Target, the probable lipoprotein NlpC (ORF-17) from Gammaproteobacteria: MRYYLVLIVMILAGCSSHAPGPNAKLSDSVAVIAQLNDQLDQWRGAPYRYGGMNRGGVDCSGFVYLTFRERFNLQLPRTTSAQTDVGTRIDKSELLPGDLVFFKTGRGQNGLHVGIYDTDSHFIHASTRRGVTRSSLDNVYWQKAFWQARRI

Starting binder, a nanobody of 121 residues: EVQLVESGGRLVRTGGSLRLSCAASGDTSSIYKYGWFRQAPGKEREVVAEIERSTGNTWHADFVKGRFTISRDNAKNTVYLQMNSLKPEDTAVYYCAAETLRSRGSVYDHWGQGTQVTVSS

This is the structural model for those sequences.
Amino acid sequence: MRYYLVLIVMILAGCSSHAPGPNAKLSDSVAVIAQLNDQLDQWRGAPYRYGGMNRGGVDCSGFVYLTFRERFNLQLPRTTSAQTDVGTRIDKSELLPGDLVFFKTGRGQNGLHVGIYDTDSHFIHASTRRGVTRSSLDNVYWQKAFWQARRI
Amino acid sequence: EVQLVESGGRLVRTGGSLRLSCAASGDTSSIYKYGWFRQAPGKEREVVAEIERSTGNTWHADFVKGRFTISRDNAKNTVYLQMNSLKPEDTAVYYCAAETLRSRGSVYDHWGQGTQVTVSS
Repeated sequence: MRYYLVLIVMILAGCSSHAPGPNAKLSDSVAVIAQLNDQLDQWRGAPYRYGGMNRGGVDCSGFVYLTFRERFNLQLPRTTSAQTDVGTRIDKSELLPGDLVFFKTGRGQNGLHVGIYDTDSHFIHASTRRGVTRSSLDNVYWQKAFWQARRI
Repeated sequence: EVQLVESGGRLVRTGGSLRLSCAASGDTSSIYKYGWFRQAPGKEREVVAEIERSTGNTWHADFVKGRFTISRDNAKNTVYLQMNSLKPEDTAVYYCAAETLRSRGSVYDHWGQGTQVTVSS
């Protein structure tokens, strides 16, 4: 139903083809939330490992990379620093599910950390202390560390 | 300040059931999530289950999945661990923990004193 409404709008705008843009899988926030919840259910508790790419160990940008590839069919750069340059800069007050959130934590690659915003000021990420988890942007530590957000 | 007090730990037979409770007091509105942890003698403390206070979203470790269920009652500021099909390897001190919005990063910053669960063969 929701994809149906998006398709109708795109068709009415004069496009003769059903060709989702590069971010079509990110345009339905309800579907994105469902995909991120399922990803978290499968990955929660996976330990942090620098350079890691599996449930035995994963780092913050690796978790983002795998999530976008497997859930949204989108290829992101592998490193946190390269991920800071993708997409469009988004104001913190305008975050939508699927936006990347970046932090200056002094840990990880070049002191940077990345997660994926889901809803209600929450984000999922591979935390250096807890592994893959959901955390709150209302937490005083994450508020202070917040740097920028990106929409793919 | 948040304070957590566990109760309900006791001796039970293999195959038995037990319900643990954790009463939270103080600034409970600052609690983002609760967790149950356990520590057996000579082993490191390990997470058993987690629940988000406001949403009720839960997670359970694979070694208890299908046997243990975390739940909460926000009106009573209480979190529970229902433990079914108990095995001798479940013998441990069980701890209630809370992650508040004031914690440094994604860590549990408040802990109860623990309650002993012993499962006999």

The site centres on target strands carrying His122, Ser127, Arg130 and Thr133 to Ser136. Around them lie Arg44, Asp120, Arg129, Asp138 and Asn139 in loops, and Asp41 and Val140 to Trp142 in helices. Numbering is sequential along each chain and follows no antibody scheme. However plausible they look, the structures and binding effects here are all computed, not measured.

Each candidate is compared with the reference, the best design so far, which at first is the starting binder.

## Candidate 1: E52L+S106D

Q: True or false: compared with the reference, E52L+S106D changes binding very little.

A: False; predicted binding improves greatly. In the binder's CDR3, Ser106 hydrogen-bonds to target Ser135. Asp106 keeps that bond, adds one to Ser127 and rests against Trp142, while the backbone of binder residues 104 to 106 gains bonds to target Arg129 and Arg130. In CDR2, Leu52 gives up the glutamate's salt bridge to target Arg134 and only grazes the surface. Better anchoring of CDR3 is a likely explanation, though this pair cannot apportion the credit. Both substitutions enter the reference.

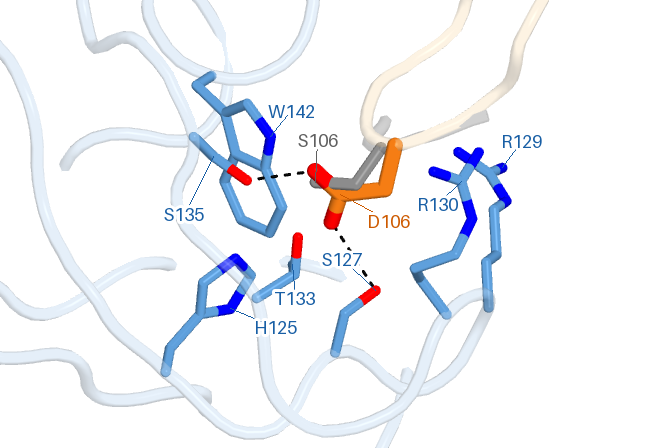
S106D among target Ser127, Arg129, Arg130, Ser135 and Trp142, with the old side chain gray, the new one orange and target residues blue. In every panel, a dashed line is a polar contact in that particular model; the text follows the consensus of the predictions, so the two can differ.

## Candidate 2: Y108L

Q: Imagine a binder that differs from the reference only by Y108L. How would its affinity compare?

A: Its predicted affinity is much lower. Both tyrosine and leucine at this CDR3 position lie against target Arg130, but with leucine the backbone bonds from binder Arg104 and Gly105 to target Arg129 disappear. A flat aromatic ring may suit the arginine better and help hold the loop in place. The reference stays.

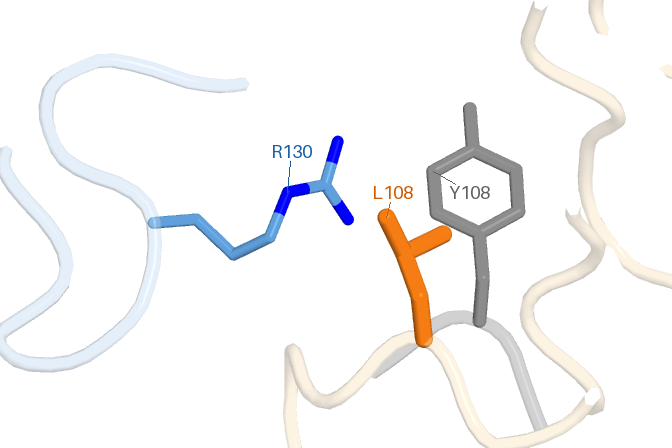
Y108L beside target Arg130.

## Candidate 3: T55H+Y108W

Q: Is T55H+Y108W likely to gain or lose affinity?

A: It is predicted to gain. In CDR2, Thr55 hardly reaches target Asp120, whereas His55 hydrogen-bonds to it and also contacts target His122. Binder Trp108 keeps an aromatic face against target Arg130, although binder Glu50 loses its salt bridge to that arginine. The new bond, the broader ring or both could be responsible. Both substitutions are carried forward.

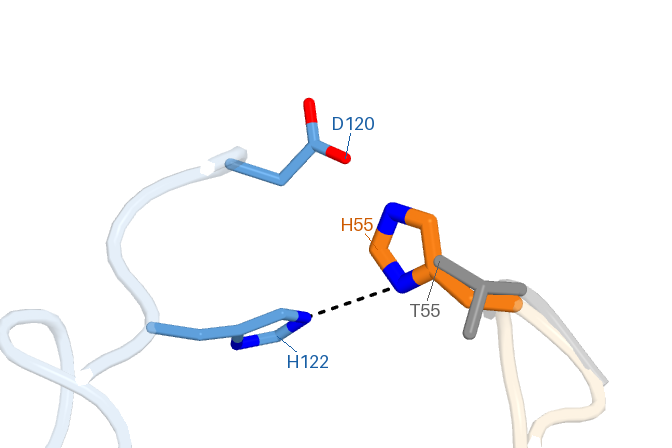
T55H beside target Asp120 and His122.

## Candidate 4: W59Y+S103D

Q: Can you tell how binding shifts, if at all, with W59Y+S103D?

A: Predicted binding shifts sharply downward. In the reference, Trp59 of CDR2 lies against target Arg44, and Ser103 of CDR3 hydrogen-bonds to target Asn139 through both side chain and backbone. The candidate cannot be placed reliably on the target, so its contacts are unknown. A charged aspartate might disturb the pairing with Asn139, but that is conjecture. Neither substitution is kept.

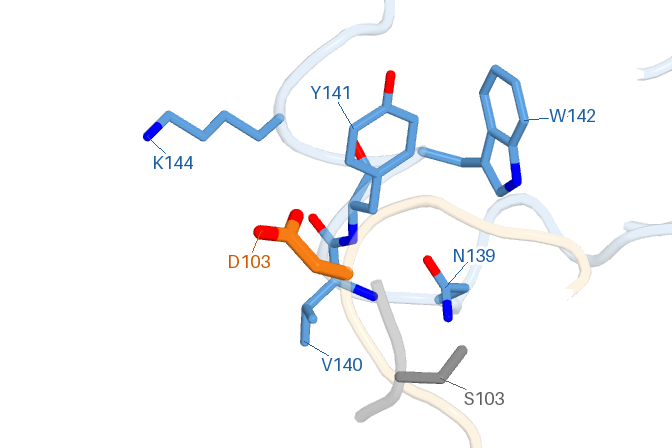
S103D laid onto the earlier design's pose, near target Asn139, Val140, Tyr141, Trp142 and Lys144.

## Candidate 5: Y32D

Q: Gain, loss or no change from Y32D?

A: A predicted gain. Tyr32 of CDR1 covers target His122, Ser135 and Ser136, hydrogen-bonding to His122 and the Ser135 backbone. Asp32 retains only the bond to His122. Elsewhere, the backbone of binder Thr100 gains a bond to target Asn139, and binder Lys33 loses one to target Thr133. The contacts alone do not explain the gain; perhaps a compact carboxylate partners the histidine better. Asp32 joins the reference.

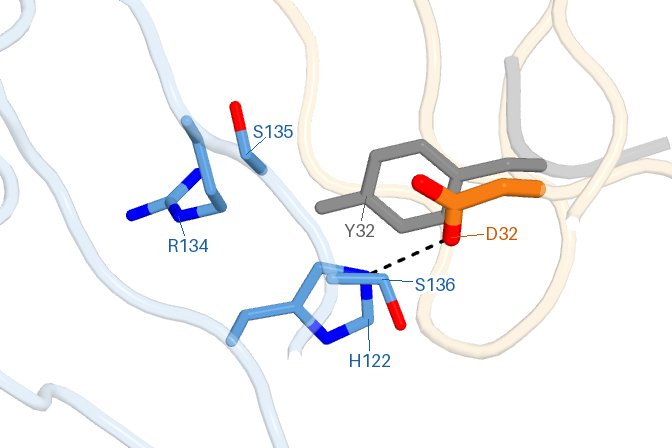
Y32D beside target His122, Arg134, Ser135 and Ser136.

## Candidate 6: L52S+W59E

Q: True or false: L52S+W59E leaves binding nearly as it is.

A: False; predicted binding deteriorates. Binder Leu52 rests on target Arg134 in the current reference, while serine makes no lasting contact. Binder Trp59 spans target Asp41 and Arg44. Glu59 forms a salt bridge with Arg44 but brings negative charge close to Asp41, which loses its salt bridge to framework Lys65. Lost packing and repulsion may both contribute. The reference stands.

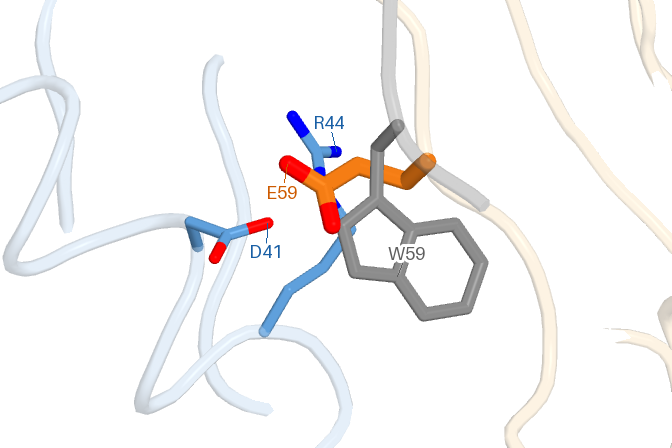
W59E beside target Asp41 and Arg44.

## Candidate 7: D32Q+T100H

Q: Imagine the reference with only D32Q+T100H changed. How would its affinity compare?

A: Its computed affinity is far lower. In the reference, binder Asp32 bonds to target His122, and the backbone of Thr100 in CDR3 bonds to target Asn139. Glutamine removes a charge and histidine adds bulk, but no dependable bound structure emerges to show which matters. Both are set aside.

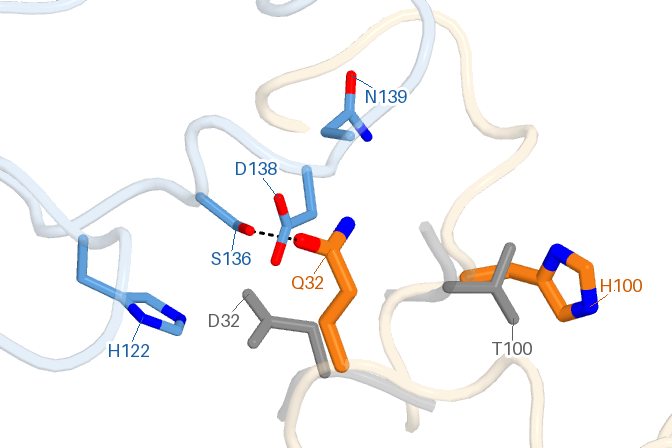
D32Q+T100H with target His122, Ser136, Asp138 and Asn139.

## Candidate 8: E50R+R104K

Q: Assess whether E50R+R104K is likely to gain or lose affinity.

A: It is expected to lose a great deal. Glu50 of CDR2 forms a salt bridge with target Arg44, and Arg104 of CDR3 bonds to target Arg129 through its backbone. The candidate's position on the target is too uncertain to read contacts from. Since lysine conserves the charge at 104, the charge reversal beside Arg44 is the likelier cause, though it is not tested alone. The reference is unchanged.

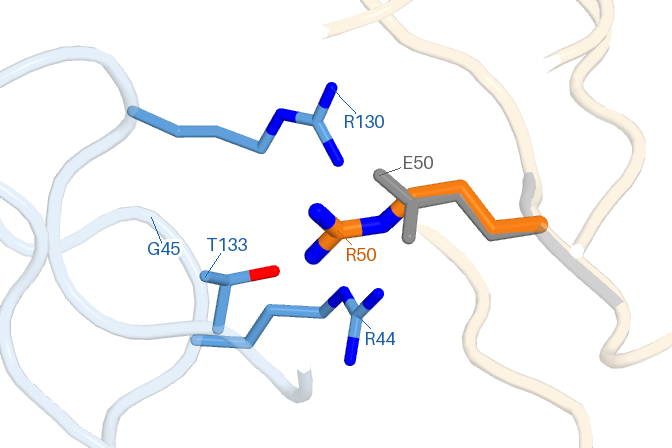
E50R laid onto the earlier design's pose, near target Arg44, Gly45, Arg130 and Thr133.

## Candidate 9: W59Y+L101I

Q: How does binding shift, if at all, with W59Y+L101I?

A: Predicted binding hardly shifts. Binder Tyr59 keeps the tryptophan's contact with target Arg44, though not with Asp41. In CDR3, Ile101 matches leucine, lying against target Asp138 and Asn139 and bonding through its backbone to Asn139 and Val140. Tolerance of Tyr59 here points toward S103D as the trouble in candidate 4. The reference keeps Trp59 and Leu101.

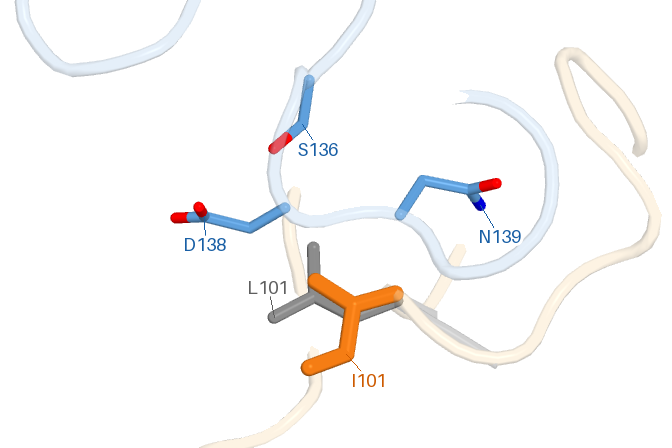
L101I beside target Ser136, Asp138 and Asn139.

## Candidate 10: D106E+W108Y

Q: Gain, loss or no change from D106E+W108Y?

A: A large predicted loss. Binder Glu106 still bonds to target Ser127, but loses the aspartate's bonds to Ser135 and Arg130 and reaches the Arg129 backbone instead. Binder Arg104 and Gly105 lose their bonds to Arg129. Tyr108 still lies against target Arg130, and it accompanies those same loop bonds in candidate 1, so glutamate's extra length is the more probable disturbance. Neither substitution is kept.

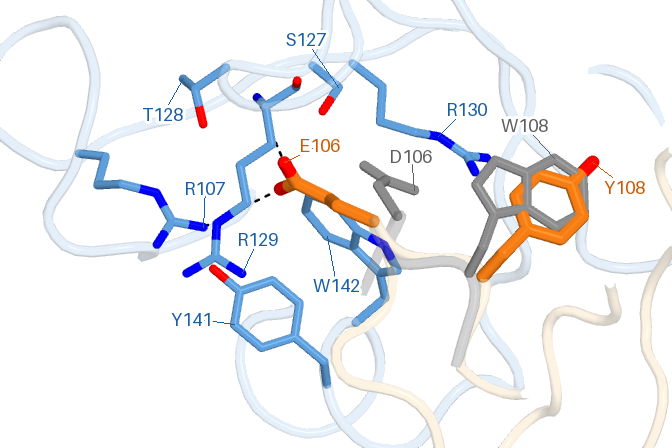
D106E+W108Y among target Ser127, Arg129, Arg130, Tyr141 and Trp142.

## Candidate 11: K33L+H55T

Q: True or false: compared with the reference, K33L+H55T changes binding very little.

A: True, as modelled. Lys33 of CDR1 bonds to the backbone of target Arg134 but sits near the positive Arg44 and Arg130. Leucine sheds both the bond and the repulsion, which may cancel out. Binder Thr55 touches target Asp120 without the histidine's hydrogen bond. The reference stays as it is.

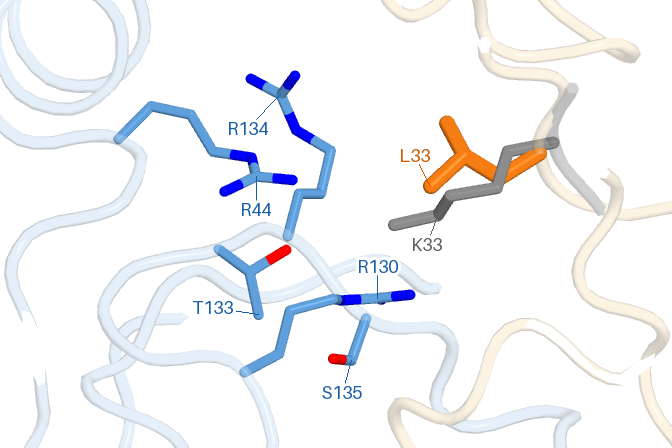
K33L among target Arg44, Arg130, Thr133, Arg134 and Ser135.

## Candidate 12: L52E+G105S

Q: Picture a version that differs from the reference only by L52E+G105S. How would its affinity compare?

A: It is predicted to be far lower. Binder Glu52 contacts target Arg134 as leucine does, and even adds a salt bridge. In CDR3, however, Ser105 meets target Tyr141 and Trp142 in place of glycine's backbone bond to Arg129. Binder His55, Ser103 and Arg104 also lose bonds to target Asp120, Asn139 and Arg129, respectively. The salt bridge apparently cannot offset disruption in both loops, and the pair is dropped.

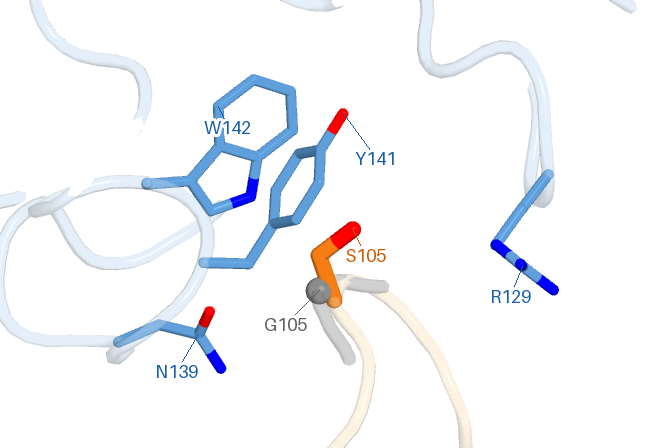
G105S among target Arg129, Asn139, Tyr141 and Trp142.

## Candidate 13: H55T+R104D

Q: Is H55T+R104D likely to gain or lose affinity?

A: Likely neither; predicted affinity holds. Binder Asp104 keeps the backbone bond to target Arg129 and replaces repulsion with a salt bridge. Binder Thr55 again lacks the bond to target Asp120, while binder Asn57 gains one to target Arg134. These effects may offset each other, or each may be small. The reference retains His55 and Arg104.

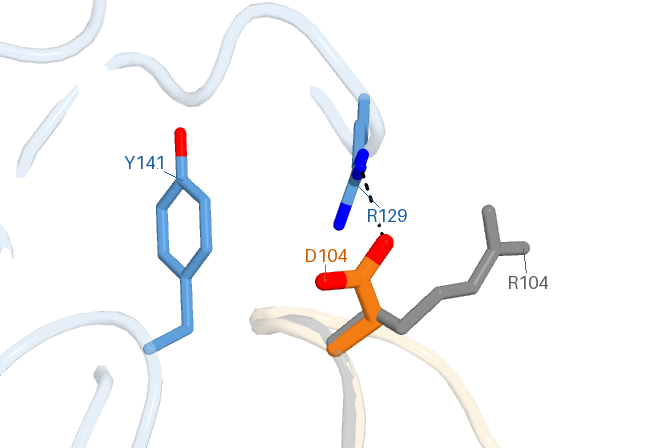
R104D beside target Arg129 and Tyr141.

## Candidate 14: L52T

Q: Could you say how binding shifts, if at all, with L52T?

A: Computed binding shifts downward. Binder Leu52 lies against target Arg134, whereas threonine, like serine earlier, finds no stable contact. The position seems to need enough nonpolar reach to meet the arginine's side chain. Leucine stays.

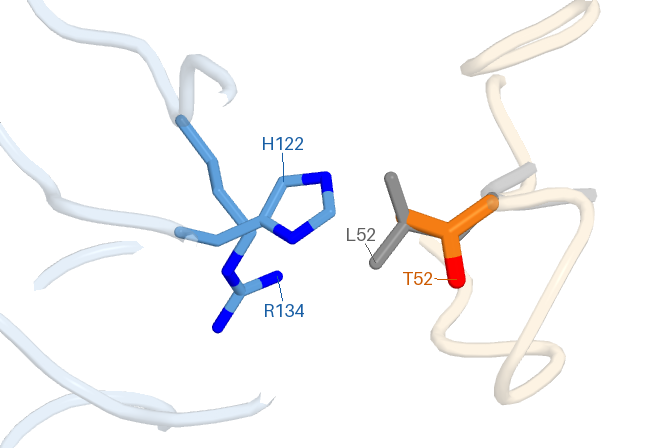
L52T beside target His122 and Arg134.

## Candidate 15: G105S

Q: Gain, loss or no change from G105S alone?

A: A predicted loss. Binder Ser105 again meets target Tyr141 and Trp142. The backbone bonds from positions 104 and 105 to target Arg129 vanish, and binder Asp106 parts from Trp142. Glycine probably permits a loop shape that a side chain obstructs. The loss is smaller than in candidate 12, implying that L52E adds a cost there. Glycine stays.

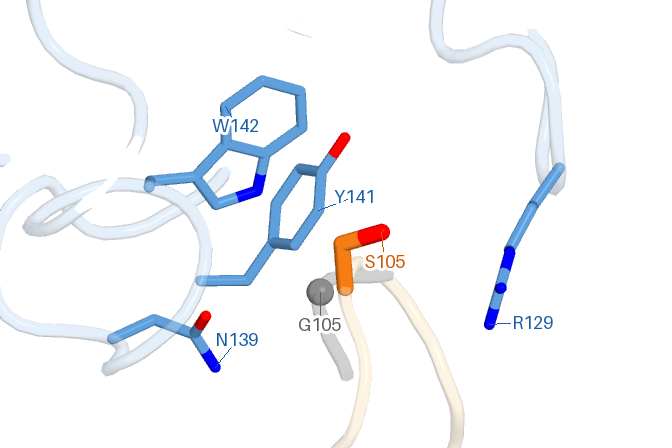
G105S with target Arg129, Asn139, Tyr141 and Trp142.

## What the target favors

The best design overall is candidate 5, which carries Y32D+E52L+T55H+S106D+Y108W. It is predicted to bind far better than the start, and its interface is modelled with confidence.

Its sequence: EVQLVESGGRLVRTGGSLRLSCAASGDTSSIDKYGWFRQAPGKEREVVAEILRSHGNTWHADFVKGRFTISRDNAKNTVYLQMNSLKPEDTAVYYCAAETLRSRGDVWDHWGQGTQVTVSS

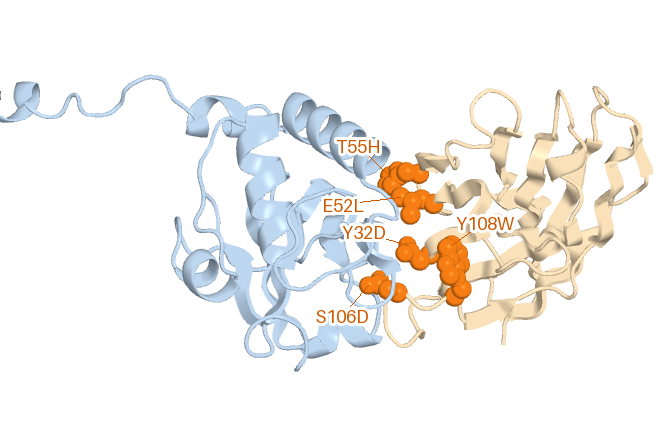
The whole complex, with the target pale blue, the binder pale orange and side chains that differ from the start as orange spheres.

The predictions favor a CDR3 whose backbone bonds to target Arg129, Arg130, Asn139 and Val140. That goes with glycine at binder position 105, a short aspartate at 106 reaching target Ser127 and Ser135, and an aromatic ring at 108 against target Arg130. Beside target Asn139, they favor keeping serine at 103 and accept leucine or isoleucine at 101.

In the other loops, they favor aspartate at 32 facing target His122, leucine at 52 against target Arg134, and glutamate at 50 with an aromatic residue at 59 beside target Arg44. Binder positions 33, 55 and 104 look more permissive, although they are changed only in pairs.

They disfavor serine at 105, leucine at 108 and small polar residues at 52. On the weaker evidence of paired substitutions, they also count against arginine at 50, aspartate at 103, glutamate at 52, 59 or 106, and D32Q+T100H. Although the site is rich in arginine, an added salt bridge does not ensure better predicted binding; side-chain fit and the CDR3 backbone bonds appear to matter more.